# Designing a minibinder against a cytokinin-activating enzyme

The target is a cytokinin riboside 5'-monophosphate phosphoribohydrolase from Pseudomonadota. The binder is a helical protein of 71 residues.

Target sequence: MNKNNNKKSIFPSAHDDLQEAKLNQLTHSSYSLAYADDDFLLRDELRAVRLQLEWLKPDMILQEHDIHSTVVIFGGARFSDPEKCHESDPSKQAKCLENSRYYPIARTLAQRITELSLEHKGQEYVIVTGGGPGIMEAANRGATDVGGKSVGLNIVLPKEQQPNPYITPELCFQFHYFAMRKMHFLKRACGLVAFPGGFGTLDELFETLTLIQTKKIKPVPVILINKSYWQNLINFDFLVEQGAICPEDAKLISWAETAEEAYGLLDQHWREQH

Starting binder: LTSEEILDILIEFYEMYKEDEDVGSQLLTIIAELARTKDKDDLDQFINMFGYFFGQEEVADKLKEYIKENE

The predicted pose of the binder on its target:
């Protein structure tokens, strides 16, 4: 093996060239280095370059932090911290408390998964979310509660999405390209937990199930929280009865009601994999 | 994959898809990952996911066949 291939030349690096170019007196943007020219990089003709950067940047940073496997947690953005219900209009507090029942479950599950992650030096079972509020925040917060790292894979949306404050700052990424974000959710995934949620949660869940069914990715445990919610929404037995999916496809899903149940299913699966 | 094998794949895919703007614009990402990825399972996963999420499953299948033929 030749380690000299990782060694930079004694000639200037791109970083050194960028510093030298900044010292020159320039009057036109055409003189700036192409990789430091934001207006140039945003041209339609450079889309392929931006796609490449959205793949490389999170992948390389996750590798630099030695993150080998992740646990993906999806769930509704509206299922907030119950403690925040006291800040709501009194006429809305009962609904808020009802809707907030999943937040502690996600937070506790993330704490337990992260405790296992820390036993593996924070290199395995790292929590990843879409970086938004509600269940995603609860999951990132649970990792912080026990001193672990977590990842946020955010999308660009006007005024509707901000990273929650519990994502590890150096692992908080933003995507313009939804396809690249979805690929990063799955590249390192060793488990997926879906809490009740809306269309975004359903989208991520069914894409994952489709990819497993069609053997585009290795099977991972898929845990659905609150069987009643999901069975009122989706009749999986009916899909099997109608021949839309086979019985083996329905077995891709496991059910849990509590953080302890969900963790137990994941832990059992991971122990059997070794 | 060697540099020569990557170049051969690139030339073949360019000739096959040069009139398809979507495939053409996506080739750069494919090439970068072909050149960077060392693990066969990681490469296979990337090709599968890229084909699925970018609507290029035919391209992905052909690429996987070419890689197998050159092993």
């Amino acid at each position: 093996m030749n380690k000299n291939n990782n060694k930079k030349s004694i000639f200037p690096s791109a970083h050194d060239d960028l510093q030298e170019a900044k010292l020159n007196q320039l009057t036109h943007s055409s003189y700036s280095l192409a990789y430091a020219d934001d207006d140039f990089l945003l041209r339609d003709e450079l889309r392929a370059v931006r796609l490449q950067l959205e793949w490389l940047k999170p992948d390389m940073i996750l590798q630099e932090h030695d993150i080998h496997s992740t646990v993906v947690i999806f769930g509704g953005a509206r299922f907030s911290d119950p403690e925040k219900c006291h800040e709501s209009d009194p006429s809305k507090q009962a609904k808020c408390l009802e809707n907030s029942r999943y937040y502690p479950i996600a937070r506790t599950l993330a704490q337990r998964i992260t405790e296992l992650s820390l036993e593996h030096k924070g290199q395995e079972y790292v929590i990843v979310t879409g970086g938004g509020p509600g269940i995603m925040e609860a999951a990132n917060r649970g990792a912080t509660d026990v001193g672990g790292k977590s990842v946020g894979l955010n999308i660009v949306l006007p005024k509707e999405q901000q990273p929650n404050p519990y994502i590890t700052p150096e692992l908080c990424f933003q995507f313009h390209y939804f396809a690249m974000r979805k690929m990063h959710f799955l590249k390192r995934a060793c488990g997926l937990v879906a809490f009740p949620g809306g269309f975004g949660t359903l989208d991520e869940l069914f894409e994952t199930l489709t990819l497993i069914q069609t053997k585009k990715i290795k099977p991972v445990p898929v845990i659905l929280i609150n069987k009643s919610y999901w069975q009122n929404l989706i009749n999986f037995d009916f899909l099997v009865e109608q021949g839309a999916i086979c019985p083996e496809d329905a077995k891709l899903i496991s059910w849990a009601e509590t953080a302890e149940e969900a963790y137990g299913l994941l832990d059992q699966h991971w122990r059997e994999q070794h | 994959l060697t540099s020569e094998e990557i170049l051969d794949i690139l030339i073949e895919f360019y000739e096959m898809y040069k009139e398809d703007e979507d495939v053409g614009s996506q080739l750069l990402t494919i090439i970068a990952e072909l050149a960077r990825t060392k693990d066969k399972d990681d490469l296979d996963q990337f090709i599968n996911m890229f084909g699925y999420f970018f609507g290029q499953e035919e391209v992905a299948d052909k690429l996987k066949e070419y890689i197998k033929e050159n092993e």

The site is mostly helical, taking in target residues Arg47 to Gln63, Ala179 to Lys187 and Glu207 to Leu211, plus a loop from Lys215 to Lys218. Binder helices 2 and 3 lie against it. All structures and binding effects here are predicted by computation, and none is measured in a laboratory.

Each mutant is built on the running best, initially the starting binder, and compared with it. Edits always refer to binder residues and carry forward only when the mutant ranks higher.

## The charged edge and the hydrophobic patch

The mutant with Gln26Ile and Arg36Ala ranks about level with the starting binder. Binder Arg36 forms a salt bridge with target Asp59 and packs against Leu56, but also sits near the like charge of Lys187. Alanine gives up the bridge and only grazes Leu56, while binder Ile26 makes no steady contact. Elsewhere, binder Asp22 gains a salt bridge to target Arg47, which may offset the loss.

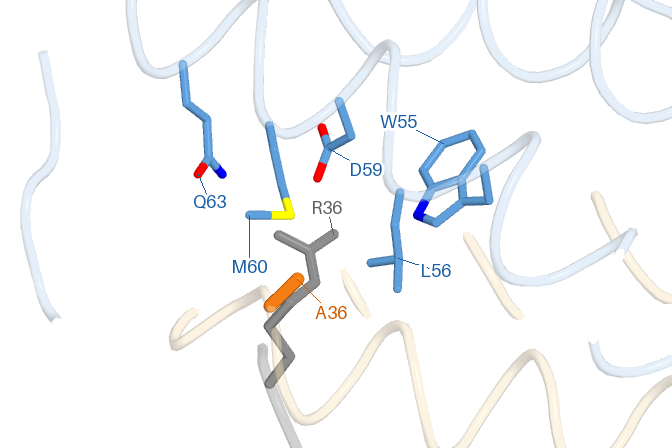
Arg36Ala near target Leu56 and Asp59, with the old side chain in gray, the new one in orange and target residues in blue. Here and below, any dashes link polar atoms that lie close in one sampled model; the description keeps to bonds found in a majority of the models.

Combining Arg36Ala, Gln45Met, Phe50Tyr and Tyr52Leu gives a mutant that ranks far lower. No reliable binding arrangement emerges, so the new contacts are unknown. In the running best, binder Phe50 rests on target Met183, and binder Tyr52 on target Thr210 and Leu211. Since Ala36 is tolerated in the previous mutant, suspicion falls on the three edits in helix 3.

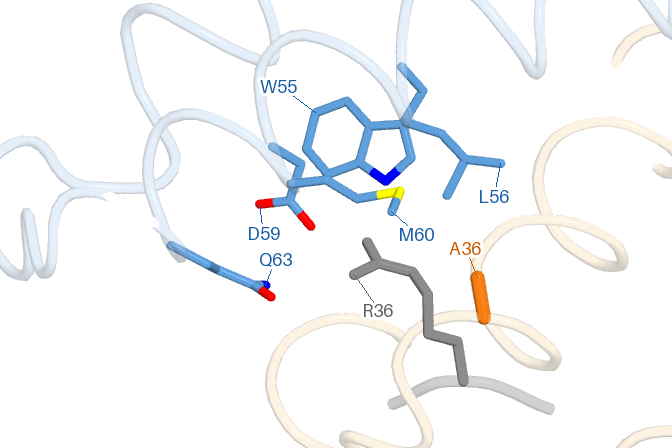
Arg36Ala with target Trp55, Leu56, Asp59, Met60 and Gln63.

Glu33Lys with Phe54Tyr is expected to reduce affinity, and the model cannot place this mutant with confidence. Lysine might seem to suit nearby target Asp59, but it replaces a glutamate that hydrogen-bonds to target Trp55. Binder Phe54 lies among target Leu51, Ala179, Met180 and Met183, a nonpolar setting where a hydroxyl may find no partner. Either edit could be responsible.

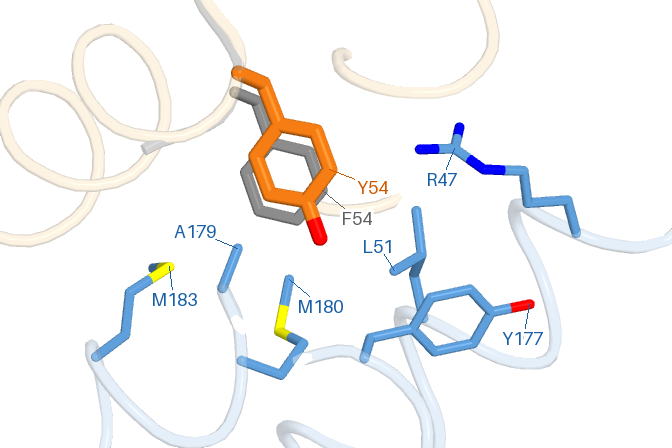
Phe54Tyr among target Leu51, Ala179, Met180 and Met183.

Met16Asn and Glu33Gln leave the ranking essentially unchanged. Binder position 16 has no steady target contact before or after. Gln33 keeps the hydrogen bond and packing with target Trp55 while removing the negative charge near Asp59. That repulsion therefore seems to cost little.

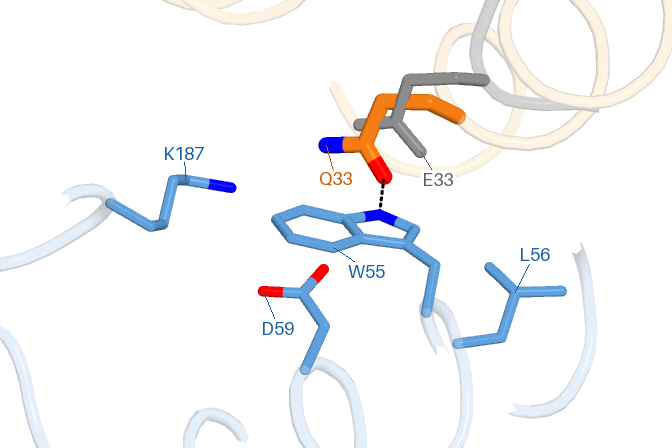
Glu33Gln beside target Trp55 and Asp59.

The mutant carrying Glu33Asp, Arg36Phe, Phe50Lys and Glu57Phe is far inferior by the score. Its position on the target is unresolved. The edits shorten the partner of target Trp55, remove the bridge to Asp59 and put a charge where a ring meets Met183, while binder position 57 starts with only a glancing contact. Burying lysine is usually costly, but its share cannot be separated here.

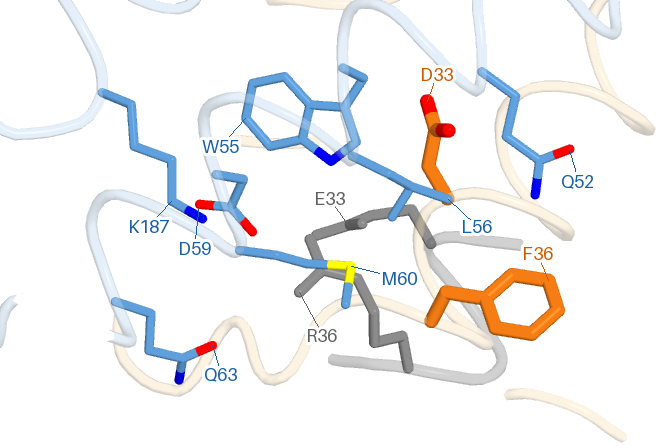
Arg36Phe and Glu33Asp near target Trp55, Leu56, Asp59 and Lys187.

Leu28Ala together with Phe53Trp ranks lower, again without a dependable model of the complex. Binder Leu28 covers target Ala48 and Val49, and alanine has less surface to offer. Binder Phe53 is enclosed by target Ala179, Lys182, Met183, Leu186 and Leu211, so the larger tryptophan may not fit.

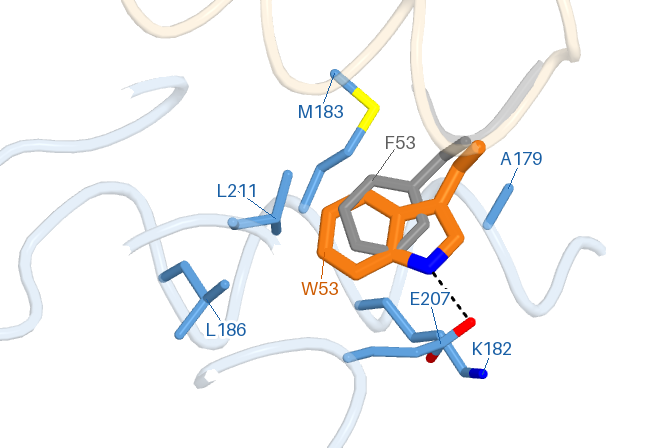
Phe53Trp among target Ala179, Lys182, Met183, Leu186 and Leu211.

Predicted affinity falls with Asn48Ser and Phe54Lys, and the placement is uncertain. Binder Asn48 hydrogen-bonds to the backbone of target Lys216, which the shorter serine may not reach. Lys54 would bring a charge into the nonpolar patch around target Leu51 and Met180, with no acid among the old ring's partners to compensate.

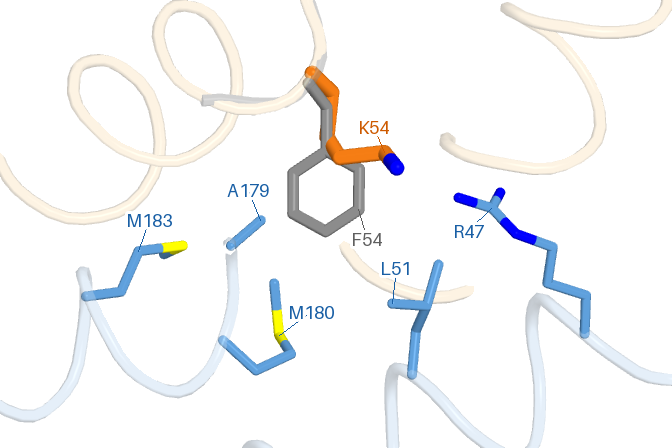
Phe54Lys facing target Leu51, Ala179, Met180 and Met183.

A mutant with Leu28Phe, Thr29Gln, Phe46Trp and Met49Tyr ranks much lower, and no trustworthy complex is predicted. All four edits enlarge side chains that already touch the target. Binder Phe46 lies against target Trp55 and Met183, and binder Met49 against target Met183, Lys187 and Ile217. Overcrowding is a plausible explanation.

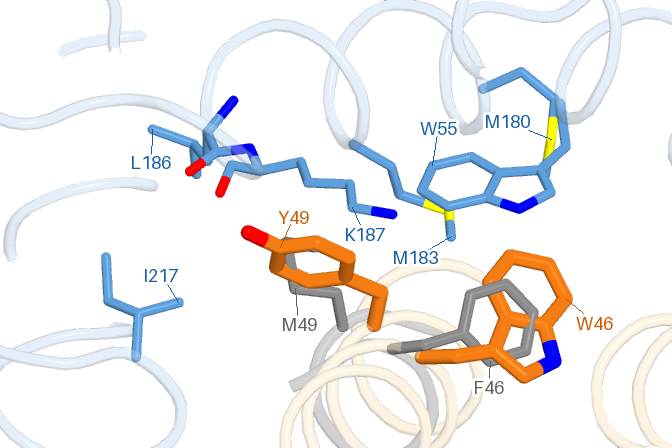
Met49Tyr and Phe46Trp near target Trp55, Met183, Lys187 and Ile217.

Pairing Arg36Ala with Phe50Met makes no appreciable difference to the rank. The bridge to target Asp59 is lost again, while binder Met50 takes over the ring's packing on target Met183. Binder Gln45 also picks up contacts with the target loop at Ile217 and Lys218. Position 50 apparently need not be aromatic. The starting binder remains the running best.

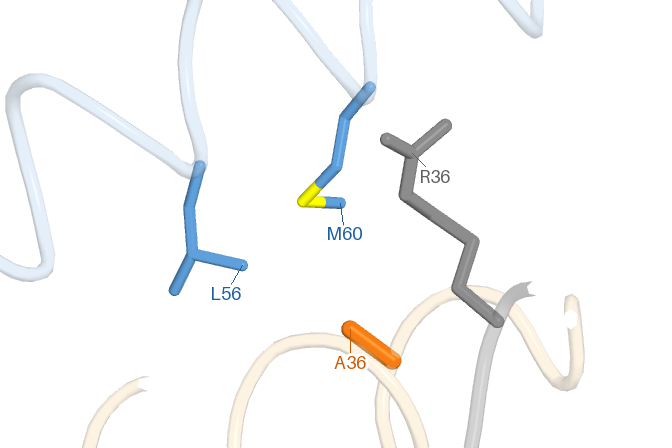
Arg36Ala near target Leu56 and Met60, with the old binder superimposed on the new pose.

## Helix 2 along target Arg47 to Asp59

Ser25Asp with Thr29Val is expected to enhance affinity, and this mutant becomes the running best. Binder Ser25 hydrogen-bonds to target Arg47, whereas aspartate forms a salt bridge with it and also packs on Ala48. Binder Val29 gives up threonine's hydrogen bond to the backbone of target Gln52, but packs against Ala48 and Leu51 as well as Gln52.

Both edits make chemical sense: one supplies a complementary charge, and the other exchanges a hydroxyl for a methyl beside nonpolar residues. Because they arrive together, neither can take sole credit.

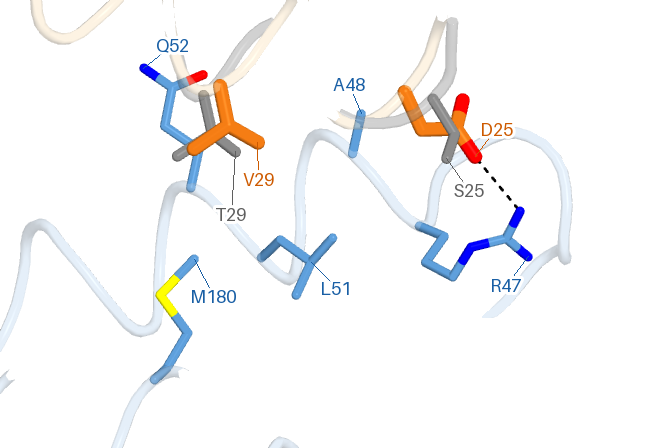
Thr29Val and Ser25Asp against target Arg47, Ala48, Leu51 and Gln52.

Adding Asp22Glu and Glu33Asp gives a mutant that is superior by the score, and both edits carry forward. Binder Glu22 only brushes target Arg47. Binder Asp33 keeps the hydrogen bond and packing with target Trp55, and is still near the like charge of Asp59. These contacts do little to explain the gain. A small shift of helix 2 may contribute, since binder Val29 now reaches target Trp55 and Met180, and binder Arg36 reaches target Met60.

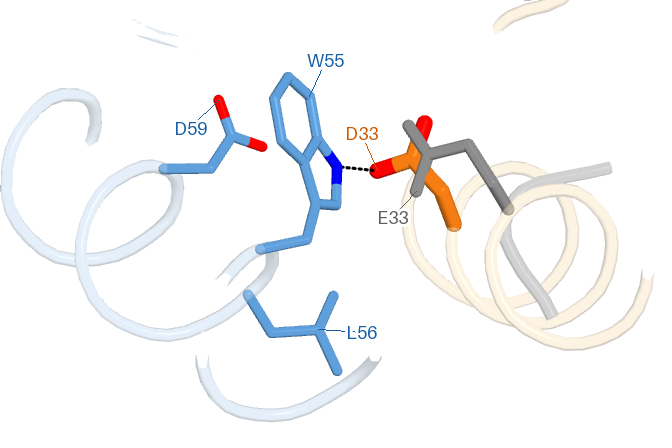
Glu33Asp beside target Trp55, Leu56 and Asp59.

## Helix 3 around target Met183

Leu28Ile with Phe54Lys is expected to reduce affinity sharply, and the binder has no well-defined placement. Binder Leu28 makes only marginal contact in the running best, whereas Phe54 still fills the patch formed by target Leu51, Ala179, Met180 and Met183. Both mutants containing Lys54 rank lower, which suggests that this patch disfavors charge, although the edit is never tested alone.

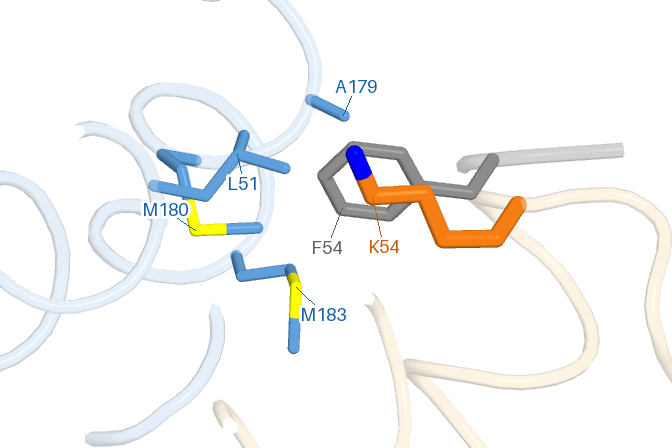
Phe54Lys with target Leu51, Ala179, Met180 and Met183.

The mutant with Phe50Tyr and Phe53Leu ranks far lower. Binder Tyr50 retains the phenylalanine's contacts with target Met180 and Met183. Binder Leu53 keeps target Lys182 and Met183 but loses Ala179, Leu186, Glu207 and Leu211. An underfilled pocket is a likely cause, though the new hydroxyl may also carry a cost, since the earlier mutant with Tyr50 ranks far lower too.

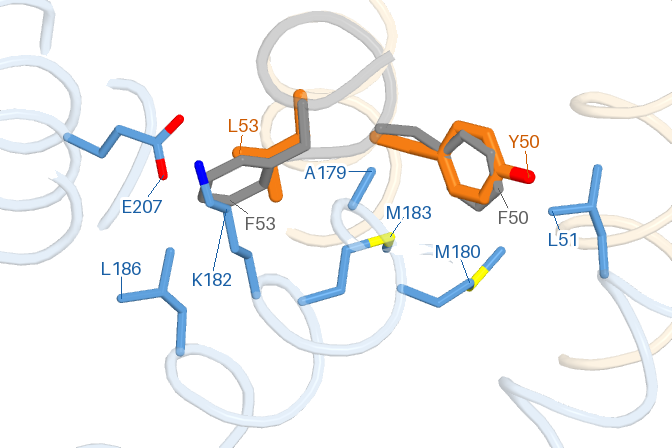
Phe53Leu and Phe50Tyr near target Ala179, Met180, Lys182, Met183 and Leu186.

Glu22Asp and Phe50Ser together are inferior by the score. Binder position 22 skims target Arg47 with either acid. Binder Ser50 still touches target Met183 but no longer reaches Met180, and the neighboring binder Phe54 loses Met183. A small polar side chain probably leaves too much of this methionine surface uncovered.

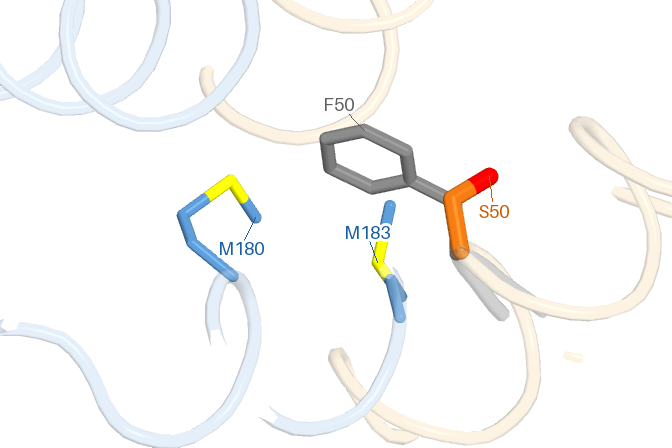
Phe50Ser beside target Met180 and Met183.

A large drop in predicted affinity follows Met49Phe with Phe54Tyr. Binder Phe49 keeps methionine's contacts with target Met183, Leu186 and Ile217 and adds Lys187. Binder Tyr54, however, retains only target Ala179, losing Leu51, Met180 and Met183. Binder Gln45 also lets go of the target loop. The hydroxyl may turn the ring out of its patch, or the bulk at position 49 may displace the helix.

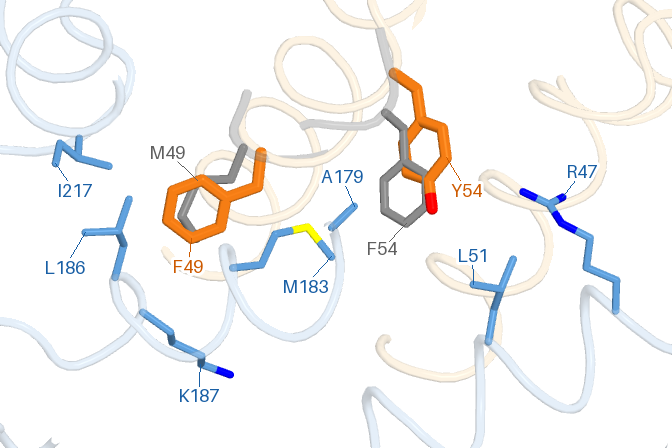
Met49Phe and Phe54Tyr near target Leu51, Ala179, Met183, Leu186 and Ile217.

The mutant combining Glu22Asp, Leu34Phe, Lys40Ile and Phe50Met ranks higher and becomes the running best. Binder Met50 preserves packing on target Met180 and Met183, and the restored Asp22 forms a salt bridge with target Arg47. Binder Asp42 gains another with target Lys187. Positions 34 and 40 make no steady target contact, so any effect of theirs is probably indirect. Phe50Met is part of a level result earlier, so it may simply be tolerated here.

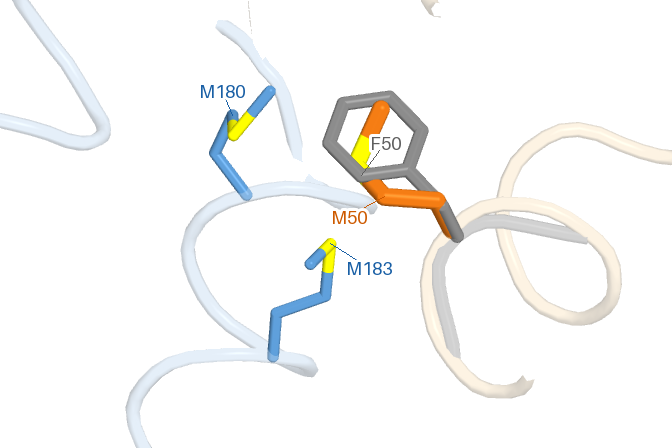
Phe50Met against target Met180 and Met183.

## The start of helix 2 and target Arg47

Asp25Glu with Gln26Ile is expected to enhance affinity, and both edits are kept. Binder Glu25 maintains the salt bridge to target Arg47 and the contact with Ala48, and its longer side chain adds packing on Arg47 and Leu51. Binder Asp22 loses its own bridge to that arginine. Ile26 has no steady target contact and appears earlier in a mutant of unchanged rank, so glutamate is the likelier contributor, though it is not isolated.

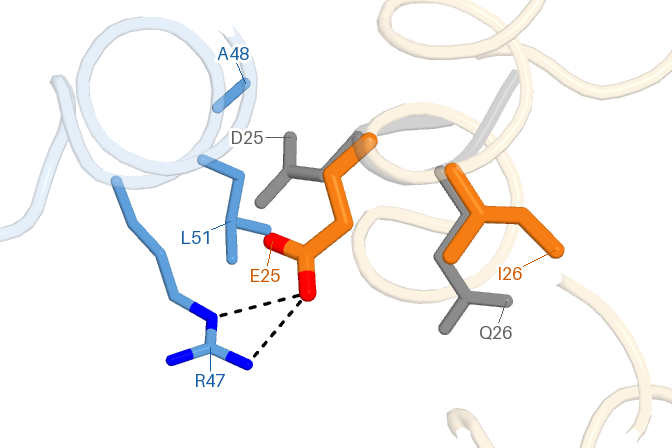
Asp25Glu and Gln26Ile near target Arg47, Ala48 and Leu51.

## The whole interface

This mutant is the best overall. It ranks far higher than the starting binder, and its interface is predicted with confidence. Its net edits are Ser25Glu, Gln26Ile, Thr29Val, Glu33Asp, Leu34Phe, Lys40Ile and Phe50Met.

Final binder: LTSEEILDILIEFYEMYKEDEDVGEILLVIIADFARTKDIDDLDQFINMMGYFFGQEEVADKLKEYIKENE

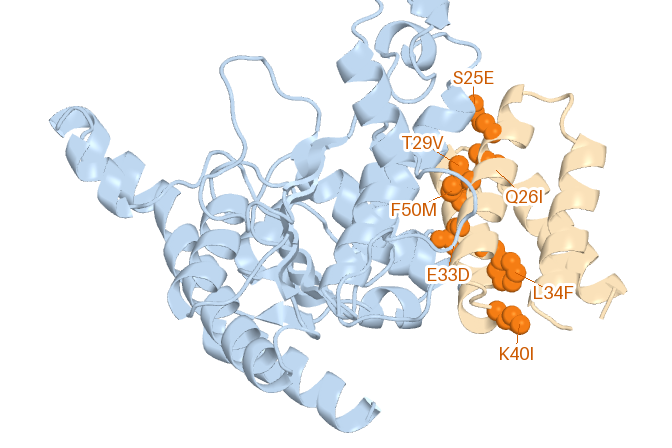
The final complex, with the target in pale blue, the binder in pale orange and side chains that differ from the start as orange spheres.

The predictions favor a nonpolar face on binder helix 3, centered on target Met183. Binder Phe53 and Phe54 appear to carry much of it, since every mutant that replaces either ranks lower, although always alongside other edits. Position 50 accepts phenylalanine or methionine. Binder Phe46, Met49 and Tyr52 extend the packing, while Gln45 and Asn48 hydrogen-bond to the backbone of the target loop.

On helix 2, they favor an acid at binder position 25, with glutamate in the best design, to pair with target Arg47. Valine suits position 29, against target Leu51, Gln52, Trp55 and Met180, and position 33 suits a hydrogen-bond acceptor for target Trp55. The bridge from binder Arg36 to target Asp59 seems dispensable.

The predictions argue against lysine or a hydroxyl at binder positions 50 and 54, against a larger or smaller side chain at 53, and against enlarging several packed residues at once.